Side-chain replacements in a nanobody against an Agreia immunoglobulin-like domain

Target, from a bacterial spore germination immunoglobulin-like domain-containing protein of unclassified Agreia: MRPTVQPTNDPEPVPSGVEPVLVIAAADEGGKTASASGYIAGVVEDGGACHFVFEANGKQISADSVGIPDVRTTSCGLVQVPIDGLGSGSWKITLEYTALDANLYTSLSETVKVP

Starting nanobody (VHH): EVQLVESGGGLVQAGGSLRLSCAASGSVGIIDMSRWYRQAPGKQRELVASITSSGLAVYVDSVKGRFTISRDNAENTLYLQMNSLKPEDTAVYYCWDRQYLSGFRDYWGQGTQVTVSS

The predicted pose of the binder on its target:
């Protein structure tokens, strides 16, 4: 079951292949941070909001980046969060994108083990 | 349980300003994202502005440069400053919060009417 980012009454998005995709979701070497990166397929634009959400064990932490055009996609780049805010265990990471047309798109979730 | 209460709506002449507030009360969790939506009669509810927990804001084109979303974390209050109002801005405005407290939950306010006369 996918997490829902918005209520069902949101404006219907343009029928397209607009899809946020997580590329990296991992605990970093050195044990101090965890990283996530991603891009938005189906739209090429500058200035949208990339919102990476890490969730587990009754805890949540997030990190933001600004979407930047990259050939056929919008890149969200790479973000990092401190591991002491994550706790050990299996964490769920999701990329949420608020596009310039104000529509919201949500990626499939990825699971990351945090030692 | 969290309750969201909007205030600040009303009747205003075109070119005027209003400041909407949305106060969160109850067992408020960690704010993940907050938004303002609006719904004009006979239309679907649409996003107006969004702000993340870190303060990154996005606006729909029709309000850019006129509206400003902000949040006061100490007061658990979301704001929408609306300047240079147009009749097309007439709608019921709703606040929305996504919060984390033992899981993600979405909360809606009941709405506040904004009417812009020409």
């Amino acid at each position: 079951m996918r997490p829902t980012v918005q209520p069902t009454n949101d404006p219907e998005p343009v029928p397209s292949g607009v899809e946020p995709v997580l590329v990296i979701a991992a605990a970093d070497e050195g044990g101090k941070t965890a990283s996530a990166s991603g891009y938005i397929a189906g739209v090429v634009e500058d200035g949208g909001a990339c919102h990476f959400v890490f969730e587990a064990n009754g805890k949540q932490i997030s990190a933001d980046s600004v979407g930047i055009p990259d050939v056929r996609t919008t890149s969200c780049g790479l973000v990092q969060v401190p591991i002491d805010g994550l706790g050990s265990g299996s964490w769920k990471i999701t990329l949420e994108y608020t596009a310039l047309d104000a529509n919201l798109y949500t990626s499939l979730s990825e699971t990351v083990k945090v030692p | 349980e969290v309750q969201l209460v909007e205030s600040g709506g009303g009747l205003v002449q075109a070119g005027g300003s209003l400041r909407l507030s949305c106060a969160a009360s109850g067992s408020v969790g960690i704010i993940d994202m907050s938004r303002w939506y609006r719904q004009a009669p006979g239309k679907q509810r649409e996003l107006v502005a969004s702000i993340t927990s870190s303060g990154l804001a996005v606006y729909v084109d029709s309000v850019k440069g006129r509206f400003t979303i902000s949040r006061d974390n100490a007061e658990n209050t979301l704001y929408l400053q609306m300047n240079s109002l147009k009749p097309e801005d007439t709608a019921v405005y709703y606040c929305w919060d996504r919060q984390y407290l033992s899981g993600f939950r979405d909360y809606w306010g009941q709405g506040t009417q904004v009417t812009v006369s020409s």

The site lay mainly on target strands, where Ala49, Val53, Val66 and Leu104 offered nonpolar surface beside polar His51, Gln60 and Ser62 and acidic Glu55, Asp64 and Glu96. The nanobody met it with all three CDR loops and part of its framework. Numbering is sequential along each chain rather than by an antibody scheme, and all replacements were in the binder. Every structure and outcome was computed, and none was confirmed by experiment.

Gly103Tyr, in CDR3, ranked about level with the starting design and was not kept. Neither glycine nor tyrosine touched the target consistently, so the added ring apparently had little to contribute.

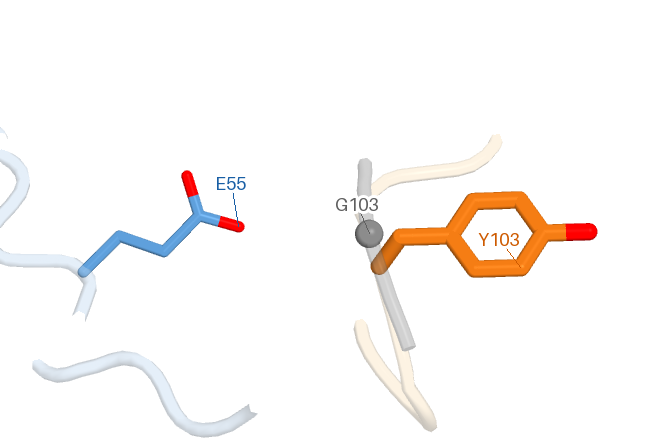
Gly103Tyr near target Glu55, with the old side chain gray, the new one orange and target residues blue. Dashes in these pictures mark polar contacts in a single prediction; the text follows the consensus of the predictions, so the two can differ.

Asp32Thr, in CDR1, ranked worse than the starting design. The aspartate had packed against target His51 and hydrogen-bonded to it and Gln60, despite lying near the like-charged Glu96. The mutant had no reliable pose, suggesting that the carboxylate's bonds outweighed any repulsion.

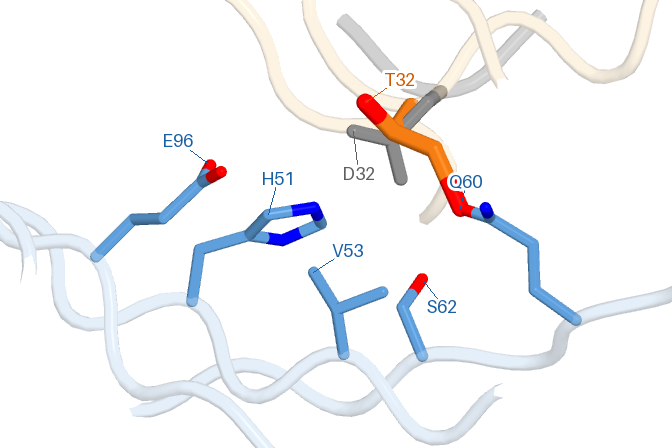
Asp32Thr with target His51, Gln60, Ser62 and Glu96.

Arg35Tyr, also in CDR1, ranked worse. Arginine had rested against target Leu104, whereas the tyrosine mutant could not be placed with confidence. A rigid ring may be a poor substitute for a long, flexible chain here.

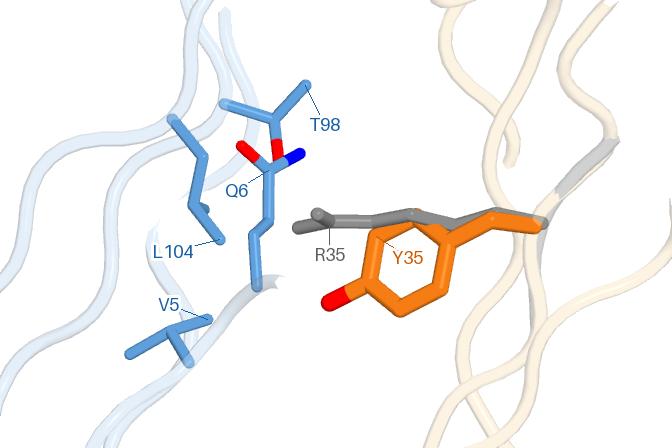
Arg35Tyr laid onto the earlier pose, with target Val5, Thr98 and Leu104.

Arg35Leu likewise ranked worse and left the pose uncertain. Leucine would seem a natural partner for target Leu104, so arginine probably supplied more than nonpolar surface, perhaps reach or a positive charge toward an acidic target.

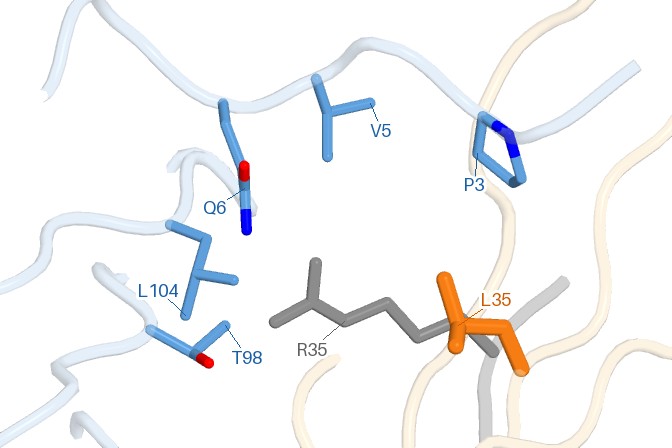
Arg35Leu with target Pro3, Val5, Thr98 and Leu104.

With Arg98Tyr, in CDR3, the design ranked worse. The arginine had formed a salt bridge with target Glu96, which a neutral tyrosine cannot do. Losing that charge pair may explain why no dependable pose emerged.

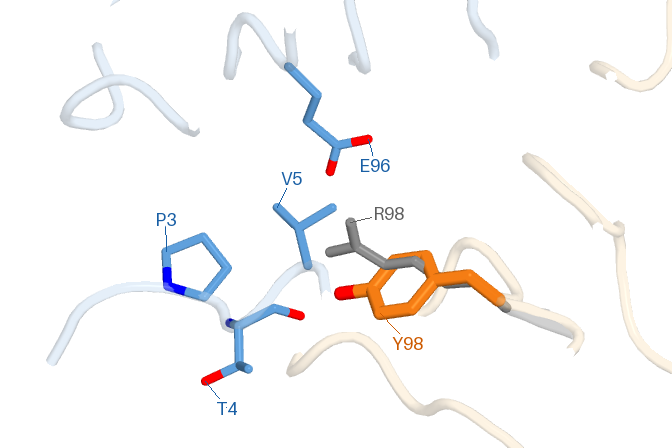
Arg98Tyr laid onto the earlier pose, with target Pro3, Val5 and Glu96.

Arg35Val ranked worse, and again no convincing pose replaced the one in which arginine met target Leu104. Short, branched valine shared with tyrosine and leucine a lack of arginine's charge and flexible reach. The starting design remained the best so far.

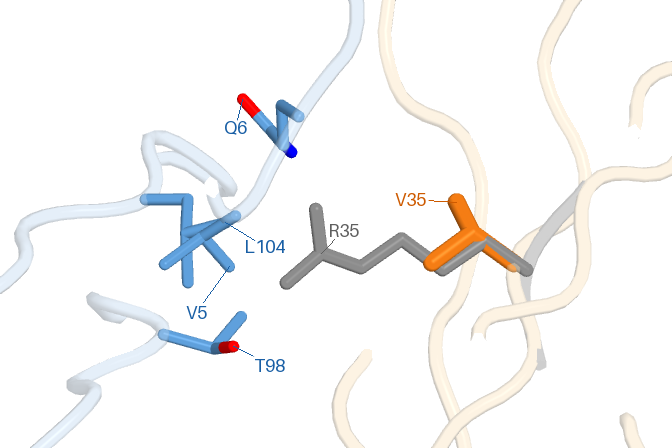
Arg35Val laid onto the earlier pose, with target Val5, Thr98 and Leu104.

Thr52Pro, in CDR2, ranked better and became the best design so far. Threonine had packed against target His51 and Asp64 and hydrogen-bonded to Asp64, while proline kept only the Asp64 packing. The pose shifted, with binder Asp32 gaining a hydrogen bond to target Ser62 and binder Leu56 trading target Ala49 for Ser65. Binder Arg35 lost its contact with target Leu104. Since proline itself made less contact, the benefit may have come from stiffening the loop and reseating its neighbors.

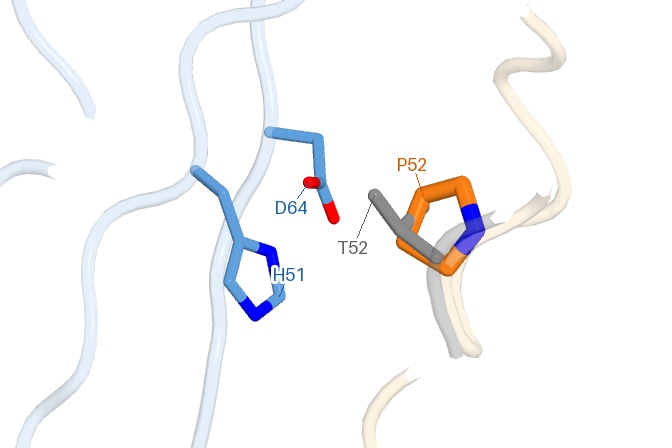
Thr52Pro with target His51 and Asp64.

On that background, Val58Asn in CDR2 ranked far worse. Valine had lain against target Ala49, and the mutant lacked a trustworthy pose. A polar amide may be costly to bury beside a methyl group that offers no hydrogen bond.

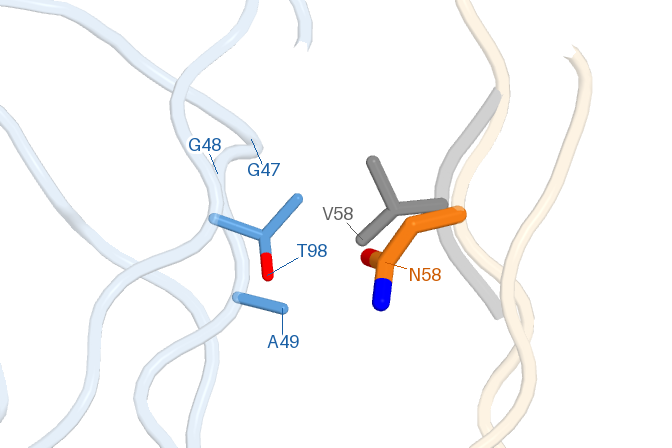
Val58Asn laid onto the earlier pose, with target Gly48, Ala49 and Thr98.

Asp32Leu also ranked far worse, with no reliable placement on the target. Aspartate had been hydrogen-bonding to target His51 and Ser62. Leucine has a similar shape and removes the like charge near target Glu96, but its side chain cannot form those bonds, which probably mattered more.

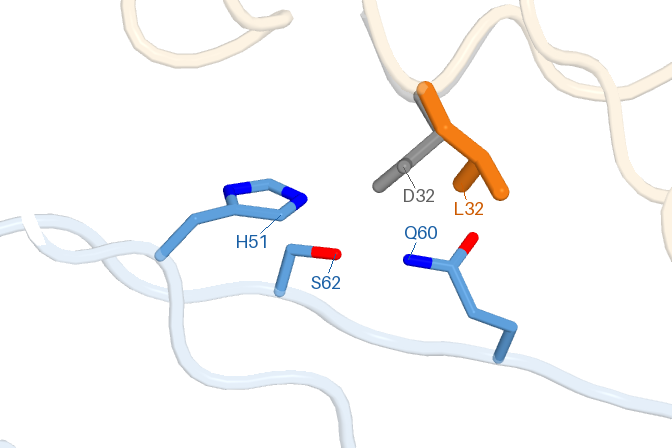
Asp32Leu laid onto the earlier pose, with target His51, Gln60 and Ser62.

Ile30Arg, in CDR1, ranked better and was carried forward with Thr52Pro. Isoleucine had only grazed target Gln60, whereas arginine hydrogen-bonded to that residue's backbone. A longer side chain ending in hydrogen-bond donors apparently made use of a position that had contributed little.

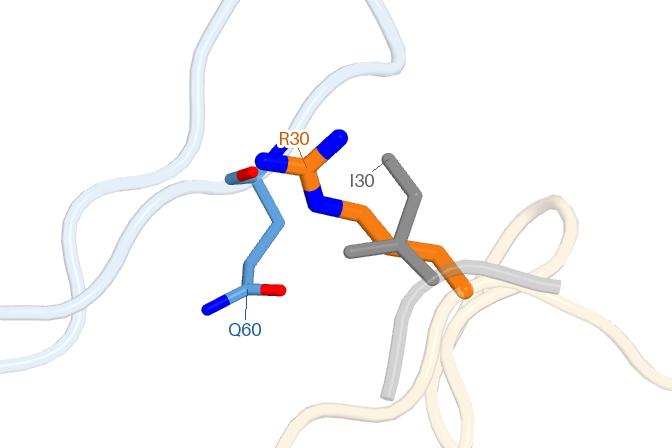
Ile30Arg with target Gln60.

Asp32Tyr ranked far worse than this new best design so far. The aspartate now hydrogen-bonded to target His51, Gln60 and Ser62, and the tyrosine mutant found no convincing pose. Like threonine, tyrosine offers a hydroxyl, but neither seemed able to stand in for a compact carboxylate accepting bonds from several directions.

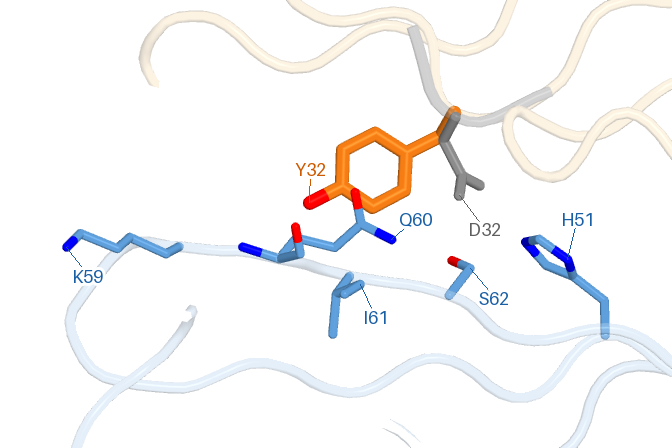
Asp32Tyr laid onto the earlier pose, with target His51, Gln60 and Ser62.

Tyr100Trp, in CDR3, ranked better, making Ile30Arg + Thr52Pro + Tyr100Trp the best design so far. Tyrosine had packed against target Glu55, Lys59 and Gln60 and hydrogen-bonded to Glu55. Tryptophan kept that packing, extended it to target Gly58 and hydrogen-bonded to the Gly58 backbone instead. Binder Arg30 also gained packing against target Gln60, as did binder Val58 against target Thr98. The broader ring probably covered this patch more fully while still supplying a donor.

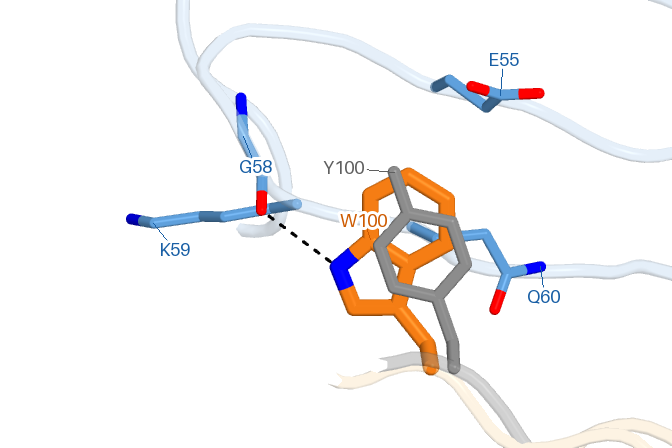
Tyr100Trp with target Glu55, Gly58, Lys59 and Gln60.

Ser54Ala, in CDR2, ranked far worse. Serine had both packed against and hydrogen-bonded to target Asp64, which alanine scarcely reached. The pose moved, and binder Leu56 lost contact with target Asp64 and Ser65. The hydroxyl thus appeared to hold this part of the loop in place.

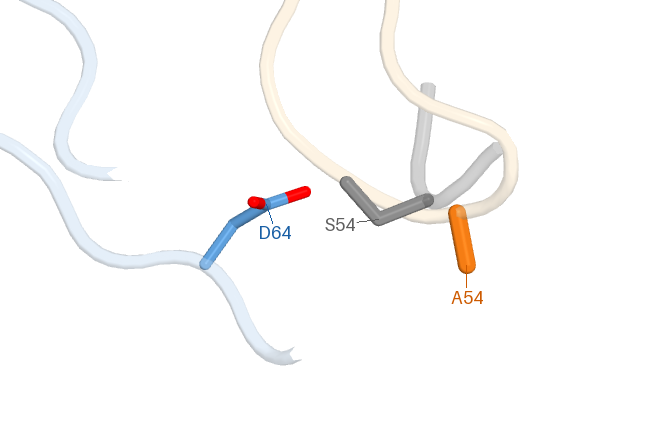
Ser54Ala with target Asp64.

The CDR3 mutant Asp106Gly ranked worse. Aspartate had no persistent target contact, and glycine only brushed target Asn9, but the pose shifted and binder Val58 lost its packing against target Thr98. Direct contacts did not explain the result, although glycine may have loosened the loop.

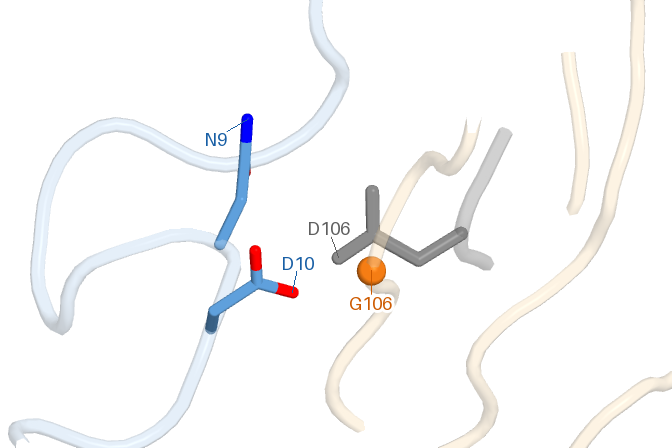
Asp106Gly with target Asn9 and Asp10.

Arg35Tyr, repeated on the current background, ranked far worse. Arginine was by then back against target Leu104, and tyrosine once more left the pose unresolved. The preference for arginine had persisted through the changes elsewhere.

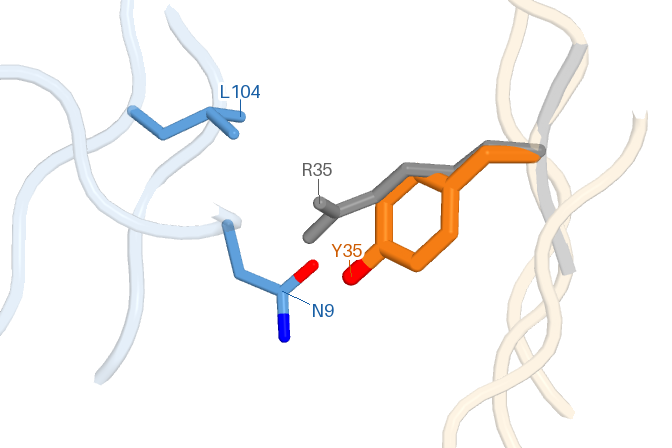
Arg35Tyr laid onto the earlier pose, with target Asn9 and Leu104.

Trp100Phe ranked far worse. Phenylalanine kept only the packing against target Gln60, losing Glu55, Gly58, Lys59 and the backbone hydrogen bond. In the shifted pose, binder Arg30 and Asp32 both lost hydrogen bonds to target Gln60, and Arg30 lost its packing there too. Tyrosine and tryptophan each carry a donor that phenylalanine lacks, suggesting that an aromatic ring alone was insufficient.

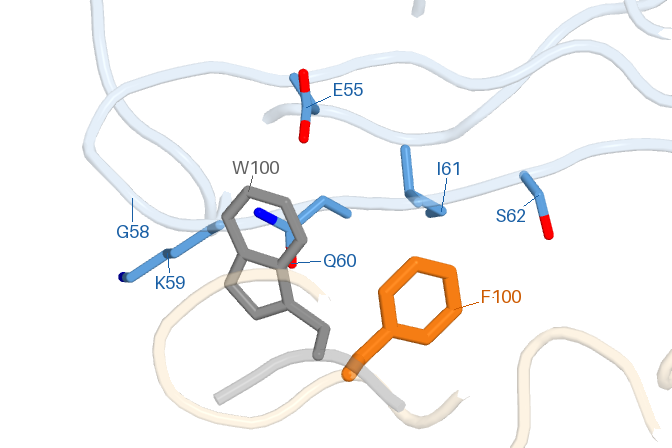
Trp100Phe with target Glu55, Gly58, Lys59 and Gln60.

With Leu56Pro, in CDR2, the design ranked far worse. Leucine had spanned target Asp64, Ser65 and Val66, while proline made no lasting contact. As the pose moved, binder Arg30, Arg35 and Ser54 lost their packing against target Gln60, Leu104 and Asp64, respectively. Proline probably lacked the reach and may also have distorted the loop.

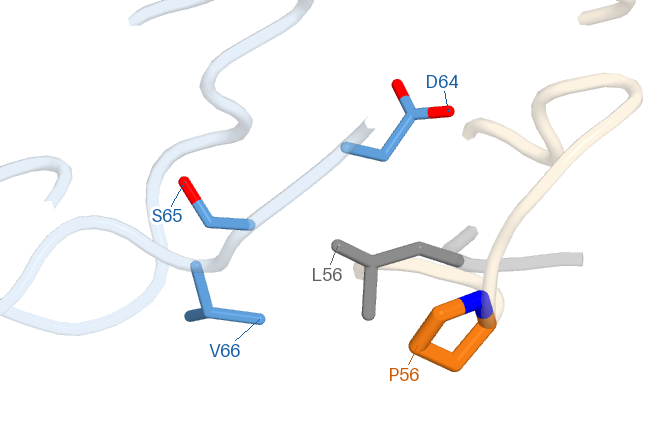
Leu56Pro with target Asp64, Ser65 and Val66.

Val58Ala ranked about the same as the best design so far and was not adopted. Valine's packing against target Ala49 and Thr98 dwindled to a light touch with alanine. That packing therefore seemed dispensable, and the earlier asparagine result more likely reflected its polarity or shape.

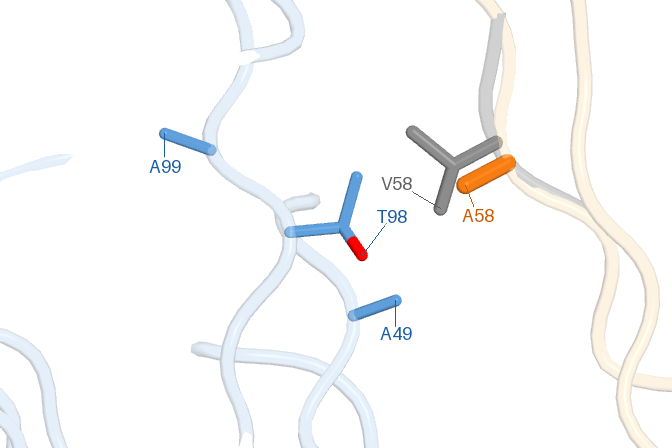
Val58Ala with target Ala49, Thr98 and Ala99.

Leu56Ile ranked far worse. Isoleucine retained target Val66 but lost Asp64 and Ser65, and the pose shifted. The two side chains are isomers, so the likely cause was shape, with isoleucine's branch near the backbone preventing the fit that leucine achieved.

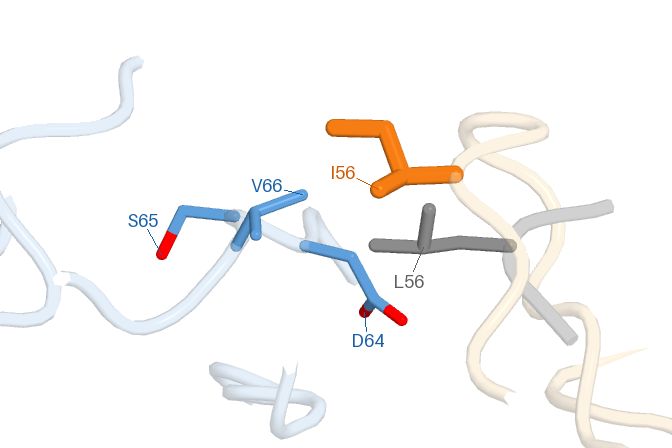
Leu56Ile with target Asp64, Ser65 and Val66.

The best design overall was Ile30Arg + Thr52Pro + Tyr100Trp. It ranked far better than the start, and its interface was predicted with moderate confidence.

Final nanobody: EVQLVESGGGLVQAGGSLRLSCAASGSVGRIDMSRWYRQAPGKQRELVASIPSSGLAVYVDSVKGRFTISRDNAENTLYLQMNSLKPEDTAVYYCWDRQWLSGFRDYWGQGTQVTVSS

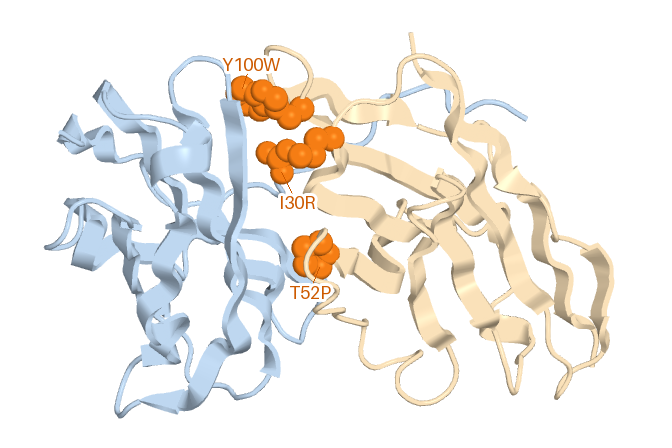
The final complex, with the target pale blue, the binder pale orange and side chains that differ from the start as orange spheres.

Against this target, the predictions favored a polar network around target Gln60, with binder Asp32 bonding to target His51, Gln60 and Ser62 and binder Arg30 reaching the Gln60 backbone. Beside it, binder position 100 did best with a broad aromatic bearing a donor, tryptophan, laid across target Glu55 and Gly58 to Gln60. Around target Asp64 they favored proline at binder position 52, a serine hydroxyl at 54 and leucine at 56. Arginine was preferred at binder position 98, opposite target Glu96, and at 35, against target Leu104. Binder position 58 accepted either valine or alanine, and tyrosine at 103 made no difference. Binder Met33, Leu47, Val60, Phe104 and Trp108 also touched the target but were never varied.

The predictions disfavored neutral replacements for binder Asp32, Arg35 and Arg98, loss of the donor at 54 or 100, asparagine at 58 and glycine at 106. Even changes that looked conservative, leucine to isoleucine at 56 and tryptophan to phenylalanine at 100, were strongly disfavored.